# Reading a nanobody interface with an Entamoeba FERM domain-containing protein

The target, a FERM domain-containing protein from Entamoeba (possibly one domain of it): MTKVVTMRIRFPKTYPVIYKTLRVDGELTVKASIEFIAEALHMPPEDGIGLYLPSAKKWLDNGTTLATYQEDIGEEDNVEYKYLNGKDEEEEEGNKKKKSGGCIFL

The starting binder, a nanobody (VHH) of 118 residues: QVQLQESGGGLVQAGGSLRLSCTTSGFTDSLELFSWFRQAPGEEREFVGRIDLIDGEIRYADSVKGRFTISRDNAKNTFYLQMNSLKTEDTAVYYCAAYDMVTEKLYWGQGTQVTVSS

The site centres on a target loop, K13 to I18, and the strand that follows it, Y19 to T21. Beside them lie the target's helix residue L41 and loop residues H42 to P44. The nanobody meets this surface with its framework and its three variable loops, CDR1, CDR2 and CDR3. Numbering is sequential along each chain and follows no antibody scheme.

All structures and binding effects here are computed, not measured. Each variant is built on the running best, initially the starting binder, and compared with it. Substitutions always refer to the binder.

## 1. Y99W

Y99W, in CDR3, is predicted to strengthen binding. The tyrosine rests against target V17 and I18 and hydrogen-bonds to the backbone of target Y19. Tryptophan keeps these interactions and also packs against Y19. Elsewhere, binder M101 gains a backbone hydrogen bond to target Y19, while binder W108 loses contact with target M43.

The larger indole ring probably helps by covering more nonpolar surface while still offering a hydrogen-bond donor. This variant becomes the running best.

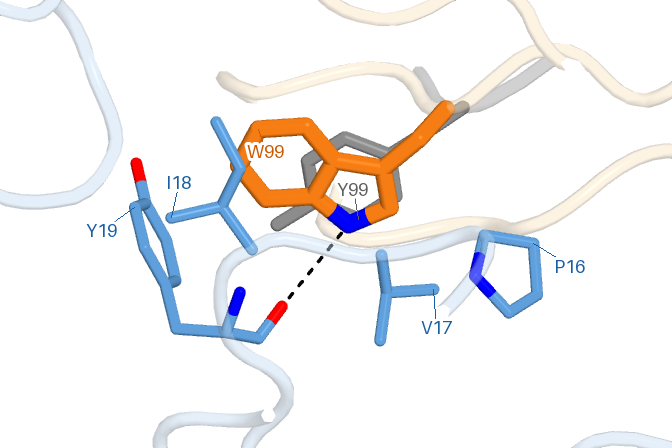
Y99W beside target P16, V17, I18 and Y19, with the old side chain in gray, the new one in orange and target residues in blue. Here and below, any dashes link polar atoms that lie close in one sampled model; a bond that most other predictions lack is treated as absent in the text.

## 2. E57K/K105D

With E57K/K105D, the nanobody is predicted to bind more tightly. In CDR2, E57 lies near another negative charge, target E91, whereas K57 forms a salt bridge with target E92. Position 105 in CDR3 only grazes target K20, before and after. Binder W108 regains target M43, and binder E32 loses contact with target I18.

Exchanging repulsion for attraction is a plausible explanation, but the effects of the two substitutions cannot be separated. Both are carried forward.

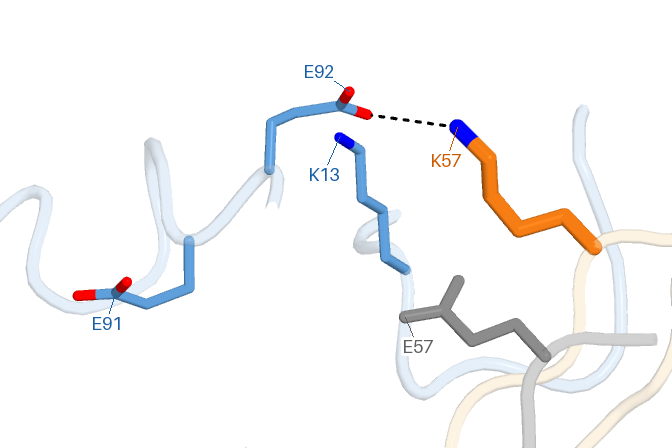
E57K with target K13, E91 and E92.

## 3. S35L/D52Y

S35L/D52Y is predicted to weaken binding greatly. In the running best, S35 of CDR1 sits against target P16, and D52 of CDR2 just reaches target I18. The variant has no reliable bound model, so its contacts are unknown. Both replacements are bulkier and may crowd the target loop, though either could be responsible. Neither is kept.

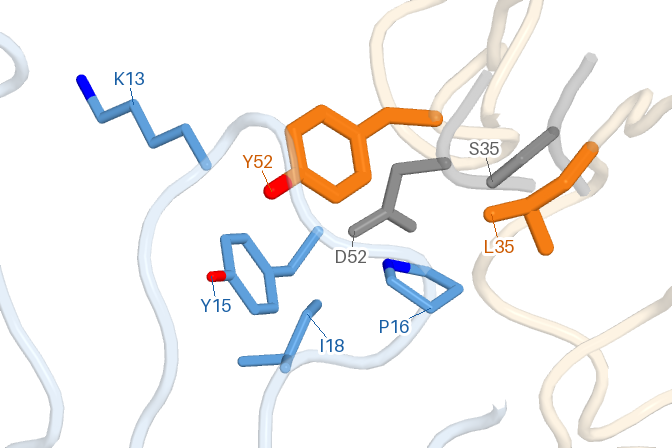
S35L and D52Y with target K13, Y15, P16 and I18.

## 4. S35T/E104R/L106V

The S35T/E104R/L106V variant is predicted to bind far more weakly. Beforehand, binder S35 touches target P16. In CDR3, E104 lies along target Y19 and K20 and hydrogen-bonds to K20 and T21, while L106 fits against target P16, V17 and L41.

The variant cannot be placed with confidence. Threonine adds a branch, arginine reverses a charge and valine shortens a hydrophobic side chain, and any of these could disturb the fit. The running best stands.

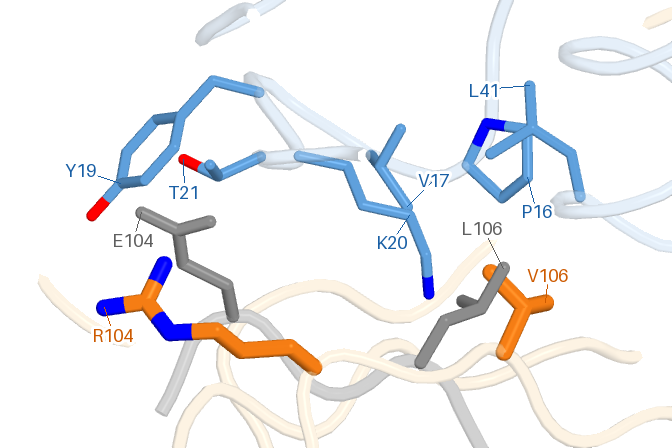
E104R and L106V with target P16, V17, Y19, K20, T21 and L41.

## 5. D29S/M101F

D29S/M101F leaves predicted binding about the same. Position 29 in CDR1 has no lasting target contact as either residue. Position 101 in CDR3 bonds to target Y19 through its backbone, which phenylalanine can do just as methionine does. The pair is not adopted.

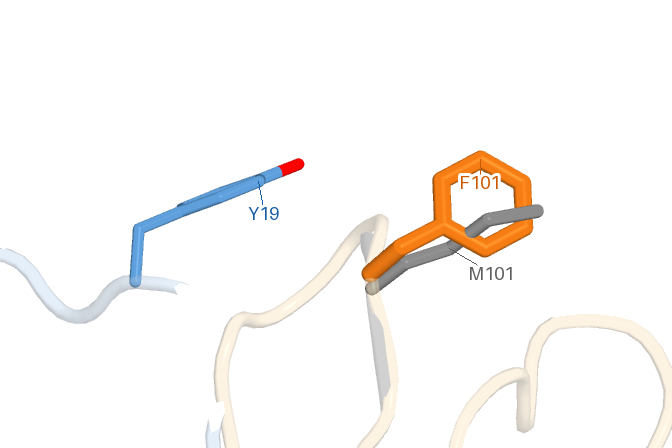
M101F beside target Y19.

## 6. R50H/D105R

Binding is predicted to weaken with R50H/D105R. In CDR2, R50 leans on target K13 and hydrogen-bonds to the backbone of both K13 and Y15. Histidine retains only the bond to K13. Binder position 105 still merely brushes target K20. Binder E32 regains target I18, while binder S35 loses target P16.

Arginine's reach and multiple donors seem suited to spanning this loop, although a positive charge near target K20 could also contribute to the loss. Both substitutions are dropped.

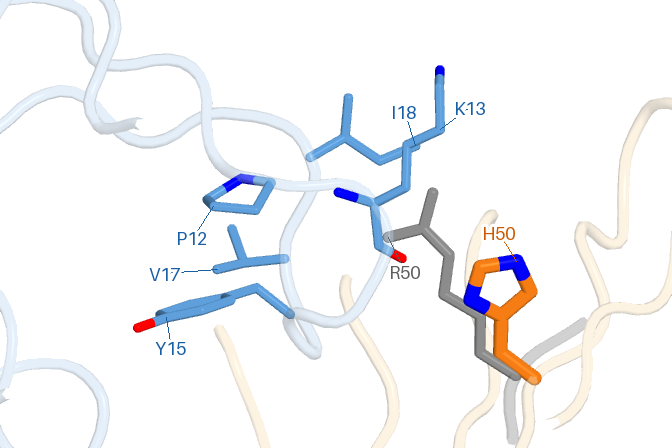
R50H with target P12, K13, Y15, V17 and I18.

## 7. D52Y/R59K/L106F

D52Y/R59K/L106F is predicted to weaken binding sharply. Originally, binder D52 skims target I18, R59 of CDR2 lies against target K13 despite their like charges, and binder L106 meets target P16, V17 and L41. No dependable complex emerges for the variant.

Lysine preserves the charge at 59, so the new aromatic rings are the more obvious suspects, but no substitution is isolated here. The running best is unchanged.

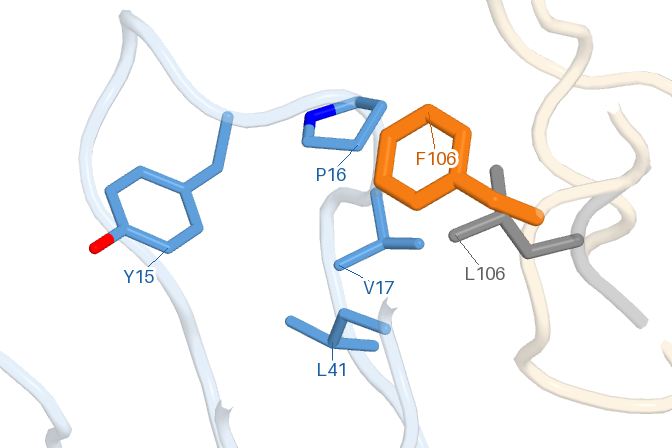
L106F with target Y15, P16, V17 and L41, the variant laid onto the earlier design's pose.

## 8. L106N

With L106N alone, the nanobody is predicted to bind far more weakly. Leucine contacts a nonpolar patch formed by target P16, V17 and L41, and with asparagine there is no convincing bound arrangement.

The two side chains are broadly similar in shape, which points to polarity as the problem. Burying an amide strips it of water, and these target side chains offer no hydrogen bonds in return. Leucine stays.

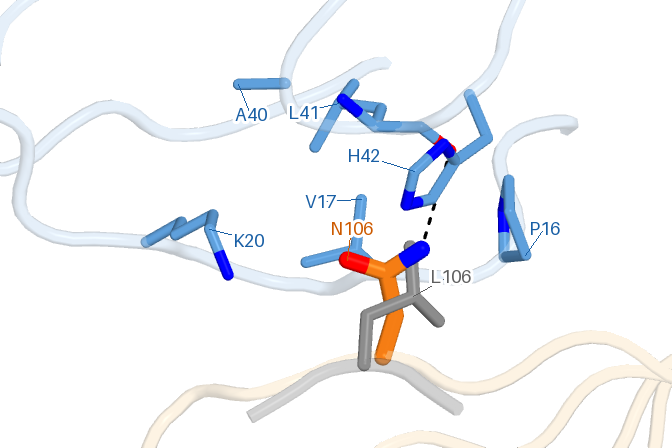
L106N with target P16, V17, K20, A40, L41 and H42.

## 9. M101F

M101F by itself makes no appreciable difference to predicted binding. The backbone hydrogen bond to target Y19 persists and the ring adds no steady contact, consistent with a position that acts through its main chain. The running best remains as it is.

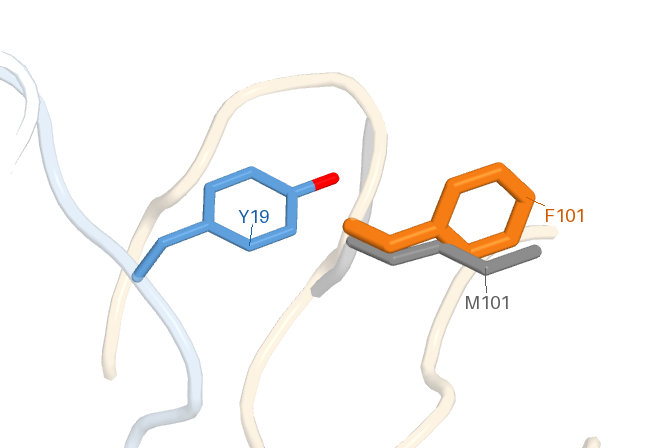
M101F and target Y19.

## 10. T28I

The T28I variant is predicted to bind about as tightly as the running best. The nanobody shifts on the target, but neither threonine nor isoleucine makes a stable contact from this CDR1 position. The variant is set aside.

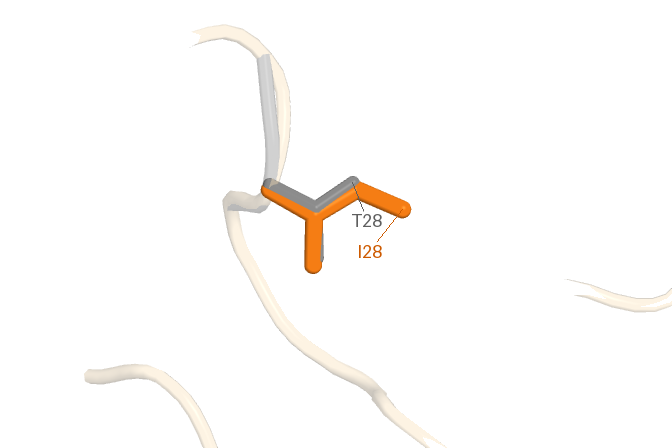
T28I, with the old binder laid onto the new pose and no target residue close enough to draw.

## 11. T28I/D29S/M101F

Together, T28I/D29S/M101F are predicted to strengthen binding. Binder positions 28 and 29 still lack steady contacts, and F101 keeps the backbone bond to target Y19. Binder L33 and S35 both stop packing against target P16.

These contacts do not explain the gain. T28I and D29S/M101F each change little when made separately, so the credit belongs to the combination. All three substitutions join the running best.

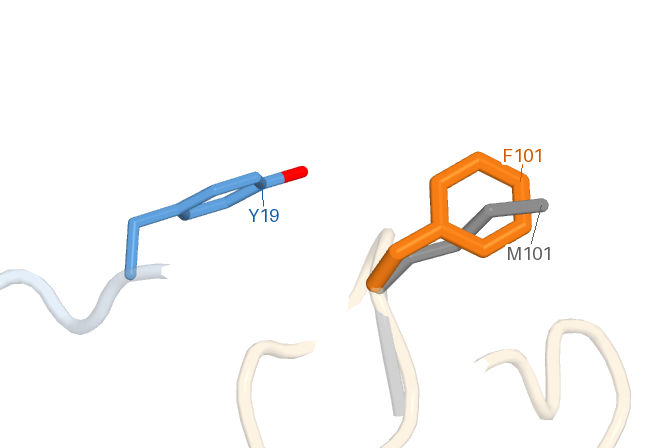
M101F beside target Y19, with the old binder laid onto the new pose.

## 12. L33I/W99F

The L33I/W99F variant is predicted to bind more weakly. In CDR1, L33 touches target V17 and I18, but isoleucine, which branches closer to the backbone, reaches only I18. Binder F99 still covers target V17, I18 and Y19, yet has no side-chain donor and loses the hydrogen bond to the Y19 backbone. Either loss could matter, and neither substitution is retained.

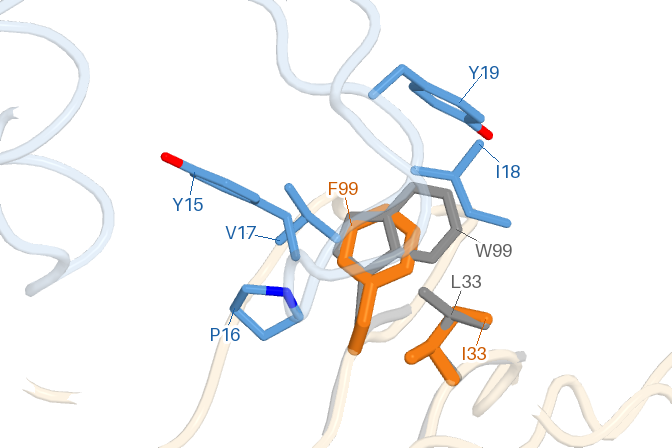
W99F and L33I with target Y15, P16, V17, I18 and Y19.

## 13. L106P

L106P is predicted to weaken binding. Proline keeps contact with target V17 and L41 but gives up P16, and the nanobody shifts. Binder F101 and E104 lose their backbone hydrogen bonds to target Y19 and K20, respectively, and binder F37 separates from target M43. In exchange, binder L33 and S35 settle against target P16, and binder D105 forms a salt bridge with target K20.

Proline's nonpolar ring may explain why it costs less than asparagine, while its constrained backbone probably disturbs the alignment of CDR3 with the target strand. L106 is retained.

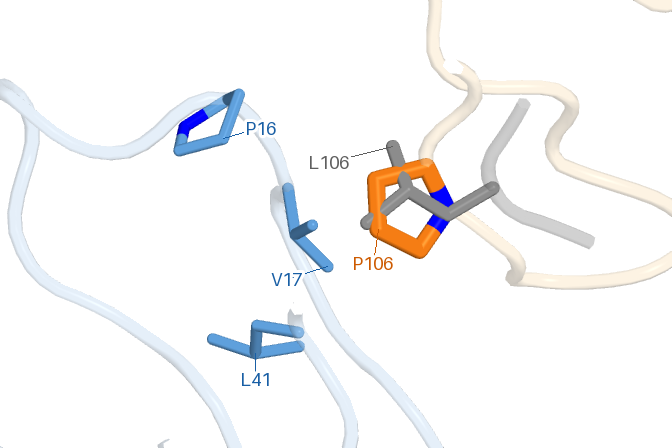
L106P with target P16, V17 and L41.

## 14. D55Y

Predicted binding is essentially unchanged by D55Y. In CDR2, D55 makes only glancing contact with target F105, and tyrosine finds no consistent partner. An aromatic ring near another does not guarantee that the two will pack. The running best keeps D55.

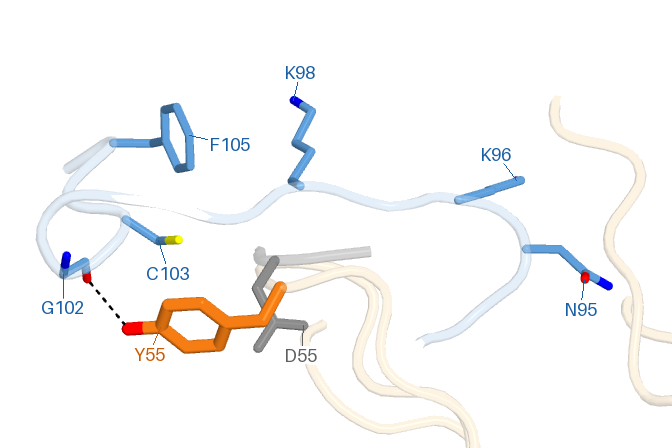
D55Y with target N95, K96, K98, G102, C103 and F105.

## 15. L33F/S35F/W99Y

With L33F/S35F/W99Y, the nanobody is predicted to bind much more weakly. In the running best, L33 and W99 share target V17 and I18, W99 also engages target Y19, and S35 lightly touches target Y15 and P16. The variant's placement is too uncertain to read contacts from.

W99Y reverses a favorable substitution, and two new rings in CDR1 may overfill the space beside the target loop. None is carried forward.

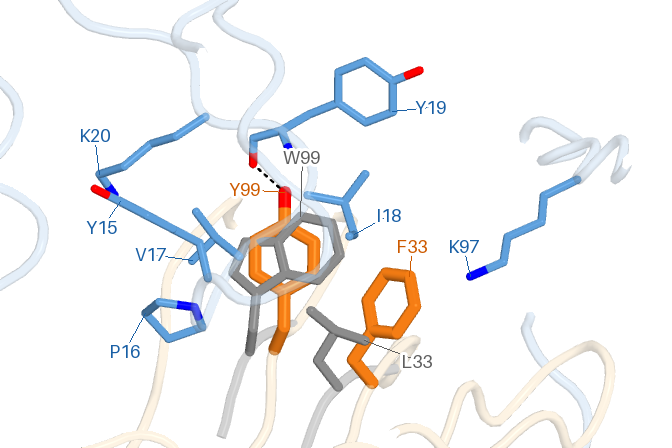
W99Y and L33F with target Y15, P16, V17, I18, Y19, K20 and K97.

## 16. I54L/W99F

I54L/W99F is predicted to weaken binding. In CDR2, I54 rests on target F105, a contact that leucine does not maintain. Binder F99 again preserves its packing but loses the hydrogen bond to target Y19, while binder L33 gains target P16.

Both W99F variants lack that bond and fare worse, which suggests that it matters, although each has a second substitution that also removes a contact. The running best holds.

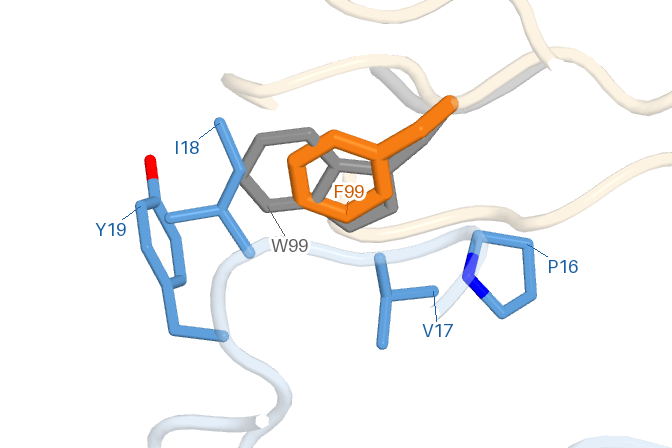
W99F with target P16, V17, I18 and Y19.

## 17. L33K

L33K is predicted to weaken binding severely. Leucine lies against the hydrocarbon side chains of target V17 and I18, whereas the lysine variant yields no trustworthy complex. The likely cause is the cost of placing a charge against a nonpolar surface. L33 stays.

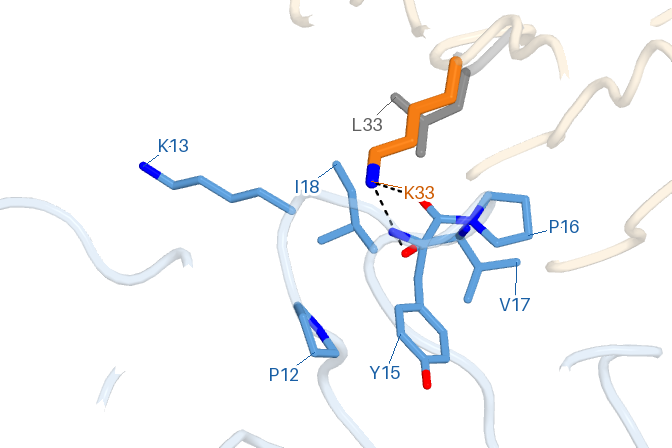
L33K with target P12, K13, Y15, P16, V17 and I18.

## 18. R50Y/W99Y/L106M

The R50Y/W99Y/L106M variant is predicted to bind far more weakly. It alters three well-connected binder residues: R50, bonded to the backbone of target K13 and Y15; W99, covering target V17 to Y19; and L106, seated on target P16, V17 and L41. With no reliable model of the new contacts, the loss cannot be divided among them. The variant is discarded.

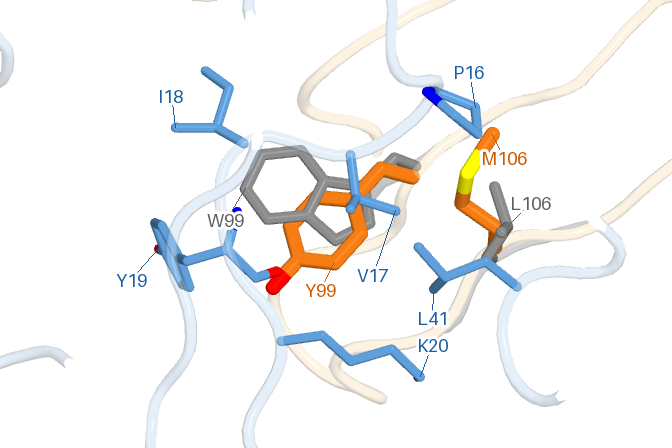
W99Y and L106M with target P16, V17, I18, Y19, K20 and L41, the variant laid onto the earlier design's pose.

## The final design and what the predictions favor

The overall best is variant 11, which carries T28I/D29S/E57K/Y99W/M101F/K105D. It is predicted to bind far more tightly than the starting nanobody, and its interface is modelled with confidence.

Its sequence: QVQLQESGGGLVQAGGSLRLSCTTSGFISSLELFSWFRQAPGEEREFVGRIDLIDGKIRYADSVKGRFTISRDNAKNTFYLQMNSLKTEDTAVYYCAAWDFVTEDLYWGQGTQVTVSS

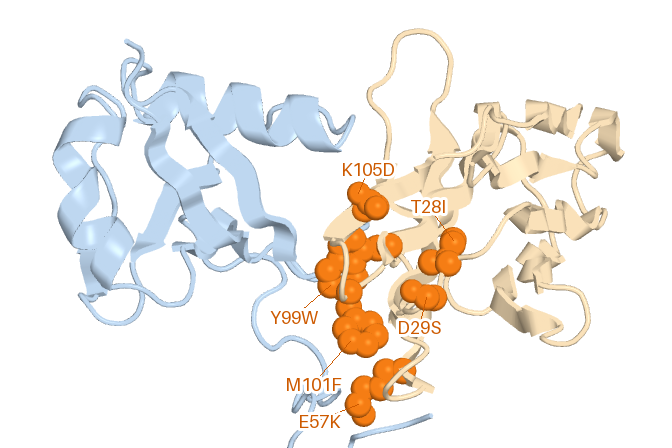
The whole final complex, with the target in pale blue, the binder in pale orange and side chains that differ from the start as orange spheres.

The predictions favor a binder that covers target P16, V17, I18 and L41 with well-fitted nonpolar side chains. Leucine is the preferred residue among those tried at binder positions 33 and 106. Position 99 does best with tryptophan, a broad ring that can also donate a hydrogen bond. Framework F37, F47 and W108 extend the packing in the model, though no variant tests them.

Around this core, the favored design hydrogen-bonds to the target loop and strand. It uses a long donor side chain, R50, to reach the backbone of target K13 and Y15, while F101 and E104 pair with target Y19 to T21. Lysine at binder position 57 is favored together with D105, although its salt bridge is not among the final model's contacts. Binder I28, S29 and F101 help as a set, for no evident structural reason.

The predictions argue most directly against lysine at 33 and against asparagine or proline at 106. With less certainty, because the evidence comes from combined substitutions, they also disfavor added bulk at 35 and 52, a ring without a donor at 99, and replacement of R50 or E104.